# Fitting a nanobody to a GntR family regulator

This site on a GntR family transcriptional regulator from Bacillales poses a mixed chemical problem. Greasy side chains from helices and loops sit beside charged lysines and exposed backbone, so a binder must cover the hydrocarbon without leaving polar groups stranded. All structures and binding effects here are computational predictions, with no experimental measurements behind them.

Target sequence: MIKRVQFDNRNLYERVYIYLRDKIVLNQLPPGSRINYEELIEELGVSKTPLRDAINRLQQEGLIEVKPRSGTFVSIPKVKDIIEIYDVRKALESQAVQLASQRIPKIELESLLREAEHAEAEIKNGNVESFFQADRRLHRTIIQYSDNRRLITFMNTLELQIKWFGIIIAKNSDRPLQANDMHKRFLIAMYNSKIDEAKKLMEEHIEEIKLYTVADYS

Starting nanobody: QVQLQESGGGLVQPGGSLRLSCAASGFTINFYIMGWFRQAPGKEREFVAASLSLIGKTNYADSVKGRFTISTDNAKNTVYLQMNSLNSGDTAVYYCAASEYLGIELMRKGKEVYWGQGTQVTVSS

Predicted starting complex, target first:
Amino acid sequence: MIKRVQFDNRNLYERVYIYLRDKIVLNQLPPGSRINYEELIEELGVSKTPLRDAINRLQQEGLIEVKPRSGTFVSIPKVKDIIEIYDVRKALESQAVQLASQRIPKIELESLLREAEHAEAEIKNGNVESFFQADRRLHRTIIQYSDNRRLITFMNTLELQIKWFGIIIAKNSDRPLQANDMHKRFLIAMYNSKIDEAKKLMEEHIEEIKLYTVADYS
Amino acid sequence: QVQLQESGGGLVQPGGSLRLSCAASGFTINFYIMGWFRQAPGKEREFVAASLSLIGKTNYADSVKGRFTISTDNAKNTVYLQMNSLNSGDTAVYYCAASEYLGIELMRKGKEVYWGQGTQVTVSS
Repeated sequence: MIKRVQFDNRNLYERVYIYLRDKIVLNQLPPGSRINYEELIEELGVSKTPLRDAINRLQQEGLIEVKPRSGTFVSIPKVKDIIEIYDVRKALESQAVQLASQRIPKIELESLLREAEHAEAEIKNGNVESFFQADRRLHRTIIQYSDNRRLITFMNTLELQIKWFGIIIAKNSDRPLQANDMHKRFLIAMYNSKIDEAKKLMEEHIEEIKLYTVADYS
Repeated sequence: QVQLQESGGGLVQPGGSLRLSCAASGFTINFYIMGWFRQAPGKEREFVAASLSLIGKTNYADSVKGRFTISTDNAKNTVYLQMNSLNSGDTAVYYCAASEYLGIELMRKGKEVYWGQGTQVTVSS
């Protein structure tokens, strides 16, 4: 029988990690911000050990940079990292479309299309939040329906940074409308079993996002 | 190892033109924001121009807009500054700069950038 006092310590580390991760990714701690250890220890009611472990993980994930004698900071995204992540994303999500087309129910595609249509209406009313929610669900759903555990795992490692980039660079309502049009187009292609067309549209969509991500933030 | 080698500086008459070159090694300029700064005697180093060649986006200081053009040759891994209609206020040491970070603001402030050694441009009567 395995009953562990150690569960509480692992749970604490995980909660600290998720708390910091979410503040960074949602831009509540912007790129370049200093991380204040003493404030976090007091706010979260934790010792230095789970906090340092959480920070080490965030550093390995590229969200935090430790500068000797200067402090600990939220990372500033690098142009090359964005390009590389989106290049990998394009290859894997194109393959996910191929695999998911054999598995995704038409009722699920209809649900994603209704969300994209709702997001379009909201963008035209000046509200982009529905688009970001629809975008994340659409890509995640296609990846999950690929039923390829390796592909899903690889995409999960990128999802955090992809979300982060999207939130940091949200400045122009024209970009969400263009991206949403691409969502509708490749969903319709998938619905009509035009798999080669759907793959091509997904690749074009990811390439577009890559280029305007670096352009709009620059 | 990031290295930047400027060339093309020299003496030029007012109204003349010069083309500066910056050959980069140790990285691909396509993945960097490339820029030019200048420093006149007794003054602080100031931003001149920047380019992100992947998307063809450029940014210029107001004092050089319309007279200077930044460009790149990705095959030669080289960035250029074409300087036209030069005047005495353009006399300075010109520095090539490279930033691996997203966002023009760090480049414009000269923060978190790699520097070349500089090349002298003198506009004299």

Numbering runs sequentially along each chain, not by an antibody scheme. Mutations are always in the nanobody's binding loops, CDR1 to CDR3. Each design is built on and compared with the best so far, called the template.

## Design 1

Q: F31 in CDR1 touches target K80 and I83, and I55 in CDR2 touches target V214 and A215. Should I prioritize F to Y at position 31 with I to V at position 55?

A: Yes, predicted binding rises, and this becomes the template. Y31 keeps the same partners, V55 adds target L211, and nanobody K57 settles against target A215. The smaller valine may seat CDR2 better, though either mutation could be responsible.

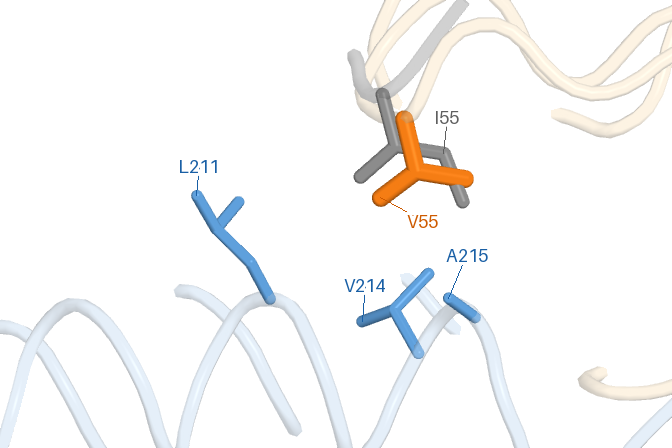
I to V at position 55, with the old side chain gray, the new one orange, and target L211, V214 and A215 blue. Throughout, dashed lines are the polar contacts of just the one model drawn; some don't hold up in repeat predictions, and the text doesn't count them.

## Design 2

Q: In CDR3, L102 makes a backbone hydrogen bond to target P77 and nestles among target P77, I82, V214 and Y217. E112 forms a salt bridge with target K67. Any predicted binding penalty from L to M at position 102 with E to W at position 112?

A: Yes, a large one. No reliable bound arrangement emerges. Tryptophan cannot replace the charge pair, which may contribute.

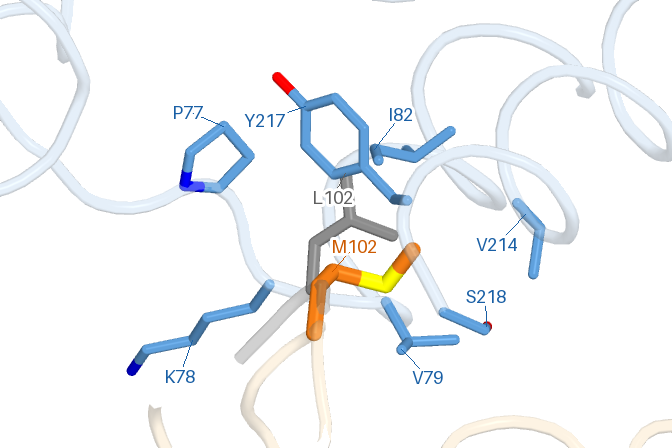
L to M at position 102, near target P77, I82, V214 and Y217.

## Design 3

Q: Y31 rests on target K80 and I83, and V55 on target L211, V214 and A215. Does Y to L at position 31 with V to I at position 55 reduce predicted affinity?

A: Yes, sharply, and the nanobody cannot be placed with confidence. The starting design accommodates I55, so losing the aromatic ring is the likelier cause.

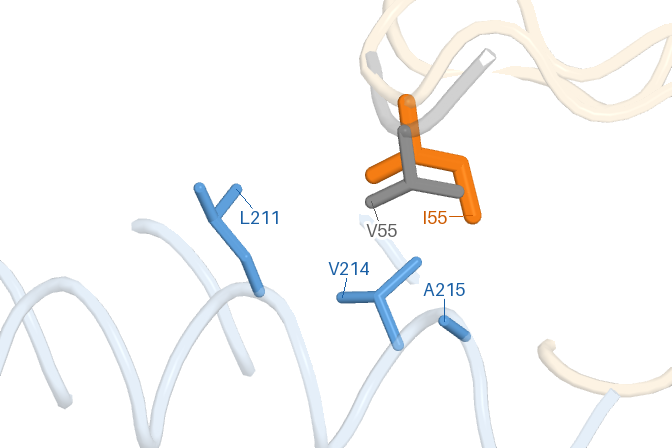
V to I at position 55, near target L211, V214 and A215.

## Design 4

Q: K57 in CDR2 touches target A215 and hydrogen-bonds to its backbone, while I104 in CDR3 has no consistent partner. Does K to F at position 57 with I to H at position 104 leave predicted binding unchanged?

A: No, it drops steeply. The new contacts are uncertain, but phenylalanine's side chain cannot donate that hydrogen bond, a plausible cost.

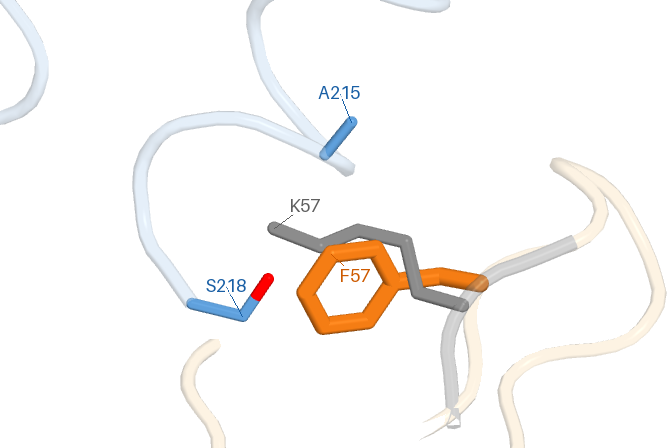
K to F at position 57, near target A215 and S218.

## Design 5

Q: Y101 in CDR3 lies against target I76 and K78, and L102 against target P77, I82, V214 and Y217. Should I prioritize Y to K at position 101 with L to Y at position 102?

A: No, predicted binding falls a long way, leaving no trustworthy complex. Target K78 may repel the new lysine, and tyrosine may overfill the leucine's space.

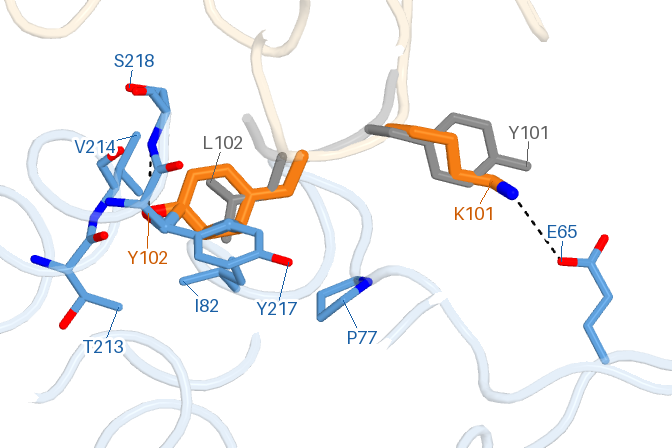
Y to K at position 101 and L to Y at position 102, near target E65, P77, I82 and Y217.

## Design 6

Q: Y31 meets target K80 and I83, while L102 meets target P77, I82, V214 and Y217. Any predicted binding penalty from Y to T at position 31 with L to V at position 102?

A: Yes, a penalty. T31 loses target K80. V102 keeps the backbone bond and gains target V79, but loses target I82 and V214. Shortening both side chains probably covers too little surface.

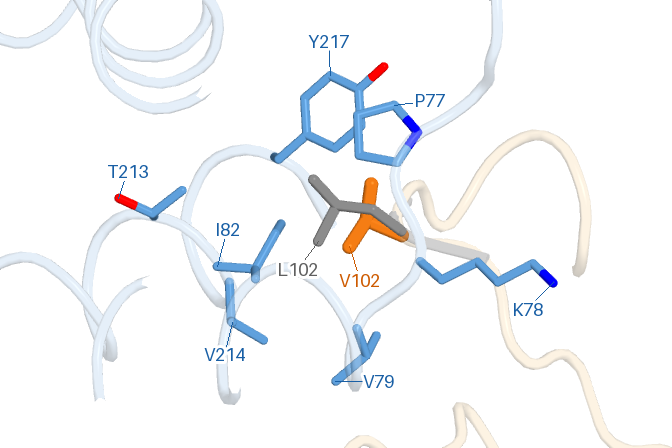
L to V at position 102, near target P77, V79, I82 and Y217.

## Design 7

Q: L54 in CDR2 contacts target I83, L211 and V214. Does L to Y at position 54 reduce predicted affinity?

A: No, it raises it, and Y54 joins the template. The tyrosine keeps target I83 and L211 and trades target V214 for K210, with which it also forms a hydrogen bond. A ring tipped with a hydroxyl seems to suit this boundary between greasy and charged surface.

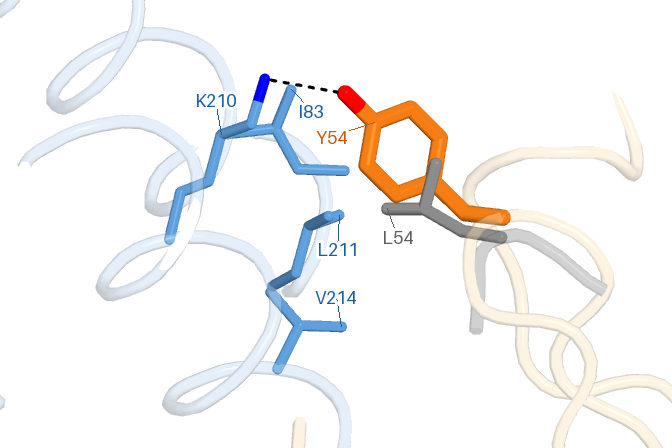
L to Y at position 54, near target I83, K210, L211 and V214.

## Design 8

Q: Y54 engages target I83, K210 and L211, and L106 in CDR3 touches target I76. Does Y to P at position 54 with L to R at position 106 leave predicted binding unchanged?

A: No, it goes down. R106 still touches target I76, but P54 reaches only target I83 and V214. Losing the ring and its hydrogen bond probably contributes.

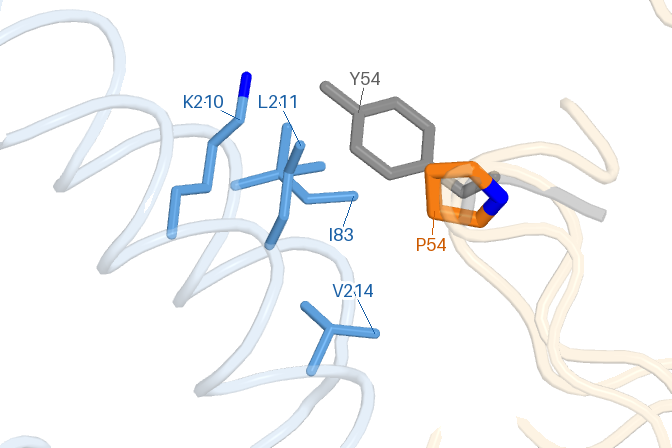
Y to P at position 54, near target I83, K210, L211 and V214.

## Design 9

Q: L102 now sits among target V79, I82, V214 and Y217, while its neighbor G103 only grazes target Y217 and S218. Should I prioritize L to V at position 102 with G to V at position 103?

A: Yes, predicted binding rises, and both valines enter the template. V102 keeps those partners and the backbone bond, and also presses on target P77. V103 reaches target I76, and nanobody K57 gains a hydrogen bond to the backbone of target S218. Replacing glycine may stiffen the loop while burying more hydrocarbon. V102 also appears in design 6, so the surrounding residues seem to matter.

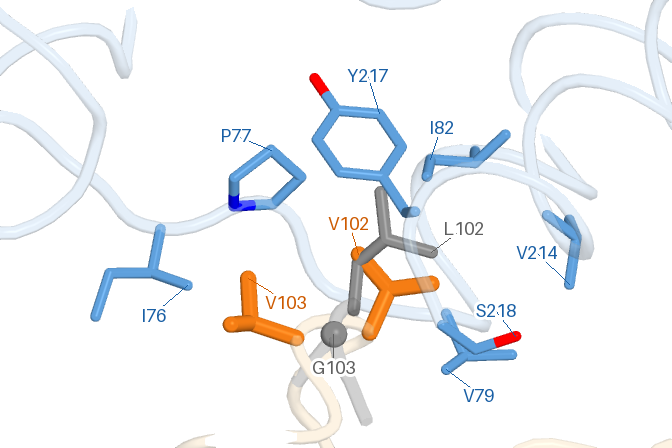
L to V at position 102 and G to V at position 103, near target I76, P77, V214 and Y217.

## Design 10

Q: Y31 covers target K80 and I83. V102 fills a pocket formed by target P77, V79, I82, V214 and Y217. Any predicted binding penalty from Y to P at position 31 with V to L at position 102?

A: Yes, a severe one, with no dependable placement. Earlier templates accommodate L102, so suspicion falls on proline, which removes the aromatic ring and may distort CDR1.

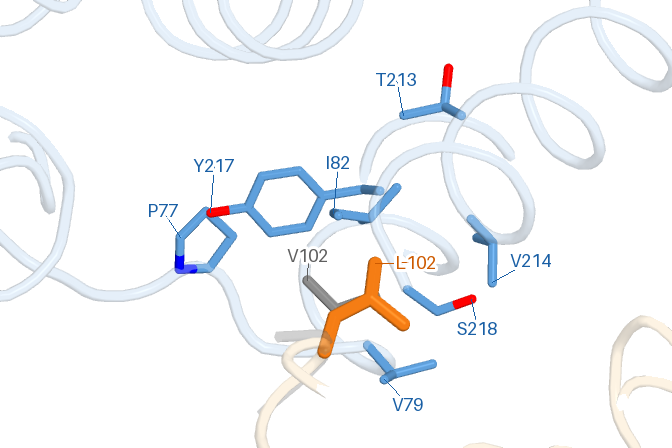
V to L at position 102, near target P77, V79, I82 and Y217.

## Design 11

Q: Y32 in CDR1 just brushes target V79, and V102 occupies its pocket. Does Y to M at position 32 with V to A at position 102 reduce predicted affinity?

A: Yes, it does. M32 finds no lasting contact. A102 retains the backbone bond but nestles against only target V79 and Y217, suggesting an underfilled pocket.

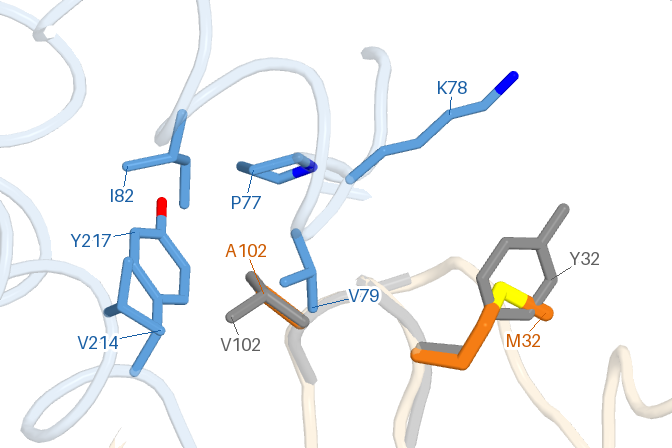
V to A at position 102 and Y to M at position 32, near target V79, I82, V214 and Y217.

## Design 12

Q: Y54 hydrogen-bonds to target K210, and K57 to the backbone of target A215 and S218. Does Y to D at position 54 with K to L at position 57 leave predicted binding unchanged?

A: No, it plunges. All those hydrogen bonds vanish. D54 touches only target I83, L57 only target A215, and nanobody V55 loses target A215. CDR2 probably depends on these polar attachments alongside its packing.

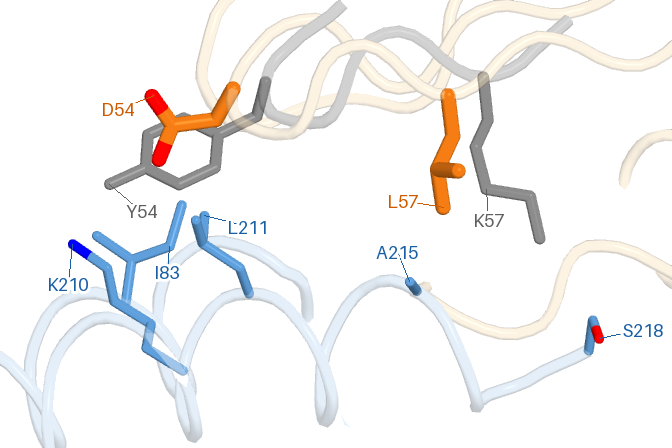
Y to D at position 54 and K to L at position 57, near target I83, K210, A215 and S218.

## Design 13

Q: V102 sits in its pocket, and I104 now touches target S218. Should I prioritize V to I at position 102 with I to V at position 104?

A: No particular reason; predicted binding is about the same, and the template stays. Both positions keep their contacts, and I102 adds target S218. These similar branched side chains may be interchangeable here, or their effects may cancel.

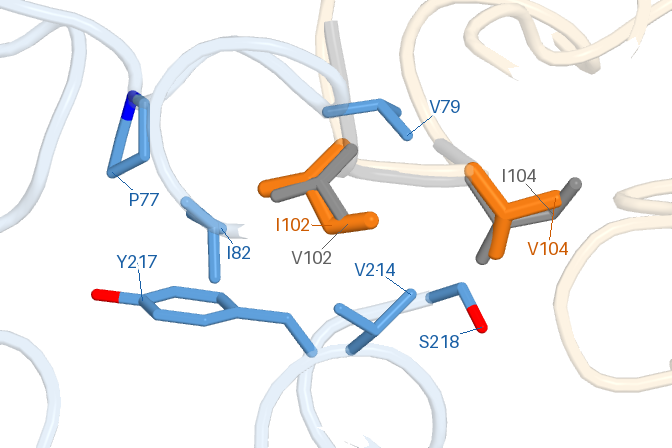
V to I at position 102 and I to V at position 104, near target V214, Y217 and S218.

## Design 14

Q: E100 in CDR3 makes a salt bridge with target K78 and a backbone hydrogen bond with target V79, beside V102's pocket. Any predicted binding penalty from E to D at position 100 with V to I at position 102?

A: Yes, a penalty. The contacts do not explain it, since all persist and I102 again adds target S218. Given design 13, the shorter aspartate may be straining the salt bridge.

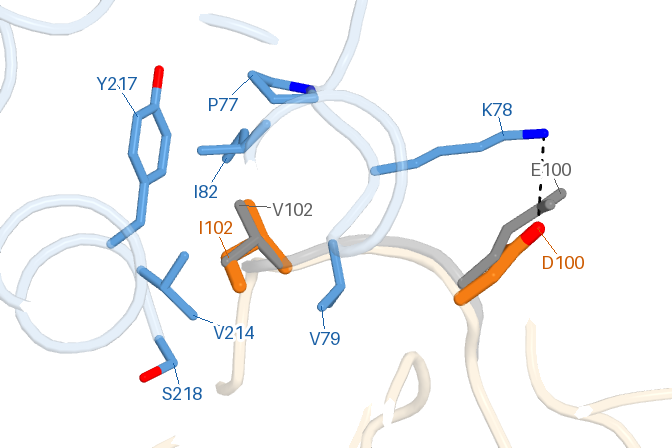
V to I at position 102 and E to D at position 100, near target K78, V79 and Y217.

## Design 15

Q: E100 pairs with target K78, and Y101 leans on target I76 and K78. Does E to N at position 100 with Y to H at position 101 reduce predicted affinity?

A: Yes, greatly, and the complex is too uncertain to read. Removing the negative charge and shrinking the ring may both loosen the hold around target K78.

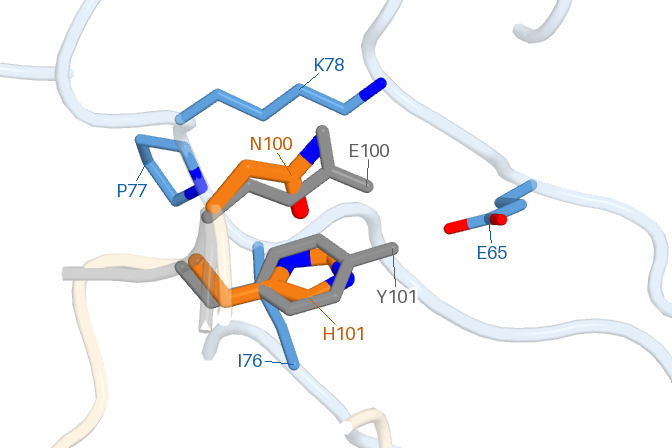
Y to H at position 101 and E to N at position 100, near target E65, I76, P77 and K78.

## Design 16

Q: Y32 skims target V79, while L52 in CDR2 contacts target V79 and V214. Does Y to I at position 32 with L to F at position 52 leave predicted binding unchanged?

A: No, it falls heavily. I32 has no stable partner. F52 adds target S218, but nanobody Y54 and V55 lose their packing against target K210 and L211, respectively. The bulkier ring may displace CDR2, or Y32 may be needed to support the loops.

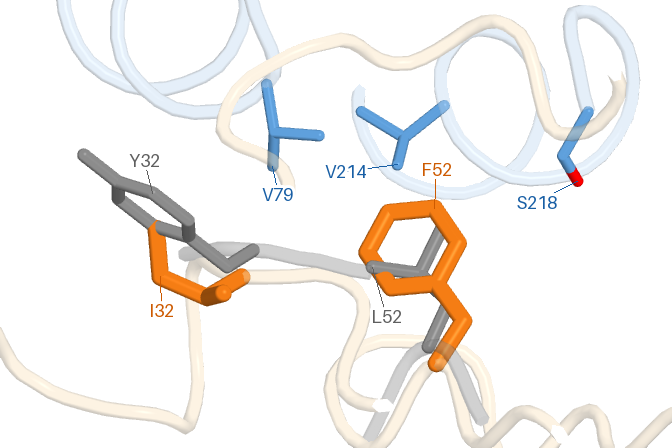
L to F at position 52 and Y to I at position 32, near target V79, V214 and S218.

## Design 17

Q: Y32 lightly contacts target V79, and L106 rests on target I76. Should I prioritize Y to F at position 32 with L to P at position 106?

A: No, predicted binding is much weaker. Neither new residue holds a contact, and nanobody V102 and I104 lose target V214 and S218, respectively. Proline may reshape CDR3, though the missing tyrosine hydroxyl could also matter.

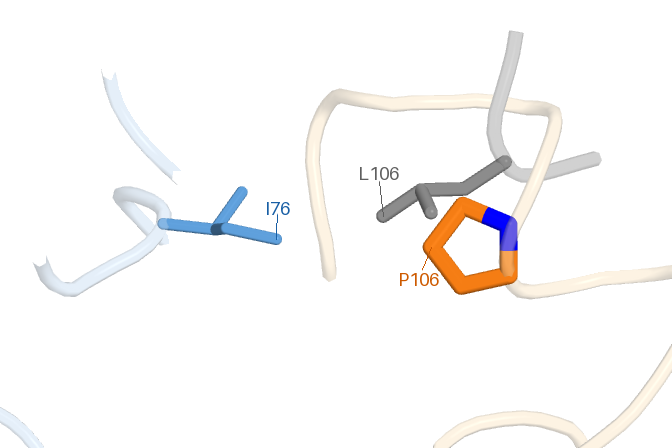
L to P at position 106, near target I76.

## What this target wants

Design 9 is the best overall, with far better predicted binding than the start. It carries Y31, Y54, V55, V102 and V103, and its interface is modelled with confidence.

Final nanobody: QVQLQESGGGLVQPGGSLRLSCAASGFTINYYIMGWFRQAPGKEREFVAASLSYVGKTNYADSVKGRFTISTDNAKNTVYLQMNSLNSGDTAVYYCAASEYVVIELMRKGKEVYWGQGTQVTVSS

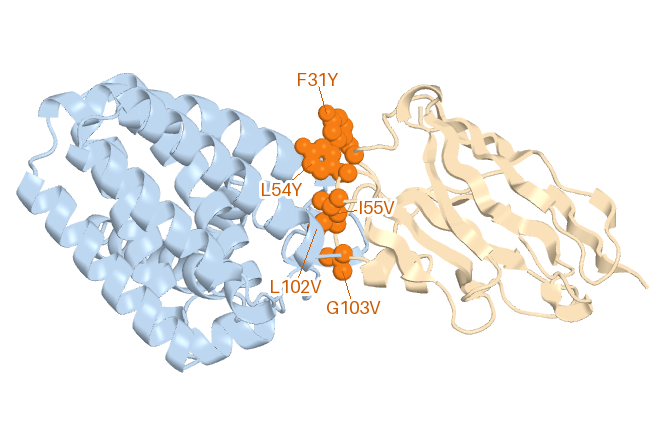
The final complex, with the target pale blue, the nanobody pale orange, and side chains that differ from the start as orange spheres.

The predictions favor a CDR3 whose backbone bonds to target P77 and V79, with a medium aliphatic side chain at position 102 filling the pocket. Nanobody Y101, V103 and L106 cover target I76, while glutamates at positions 100 and 112 pair with target K78 and K67.

In the other loops, they favor tyrosines at positions 31 and 54, where target lysines border greasy surface. Modest aliphatic residues suit positions 52 and 55, and lysine at position 57 supplies hydrogen bonds to the target backbone.

They disfavor designs that put proline at these contacts, remove the charged residues, replace Y32, or force rings into positions 52 or 102. Only tyrosine at position 54 is tested alone, so the other preferences are inferences from paired mutations and modelled contacts.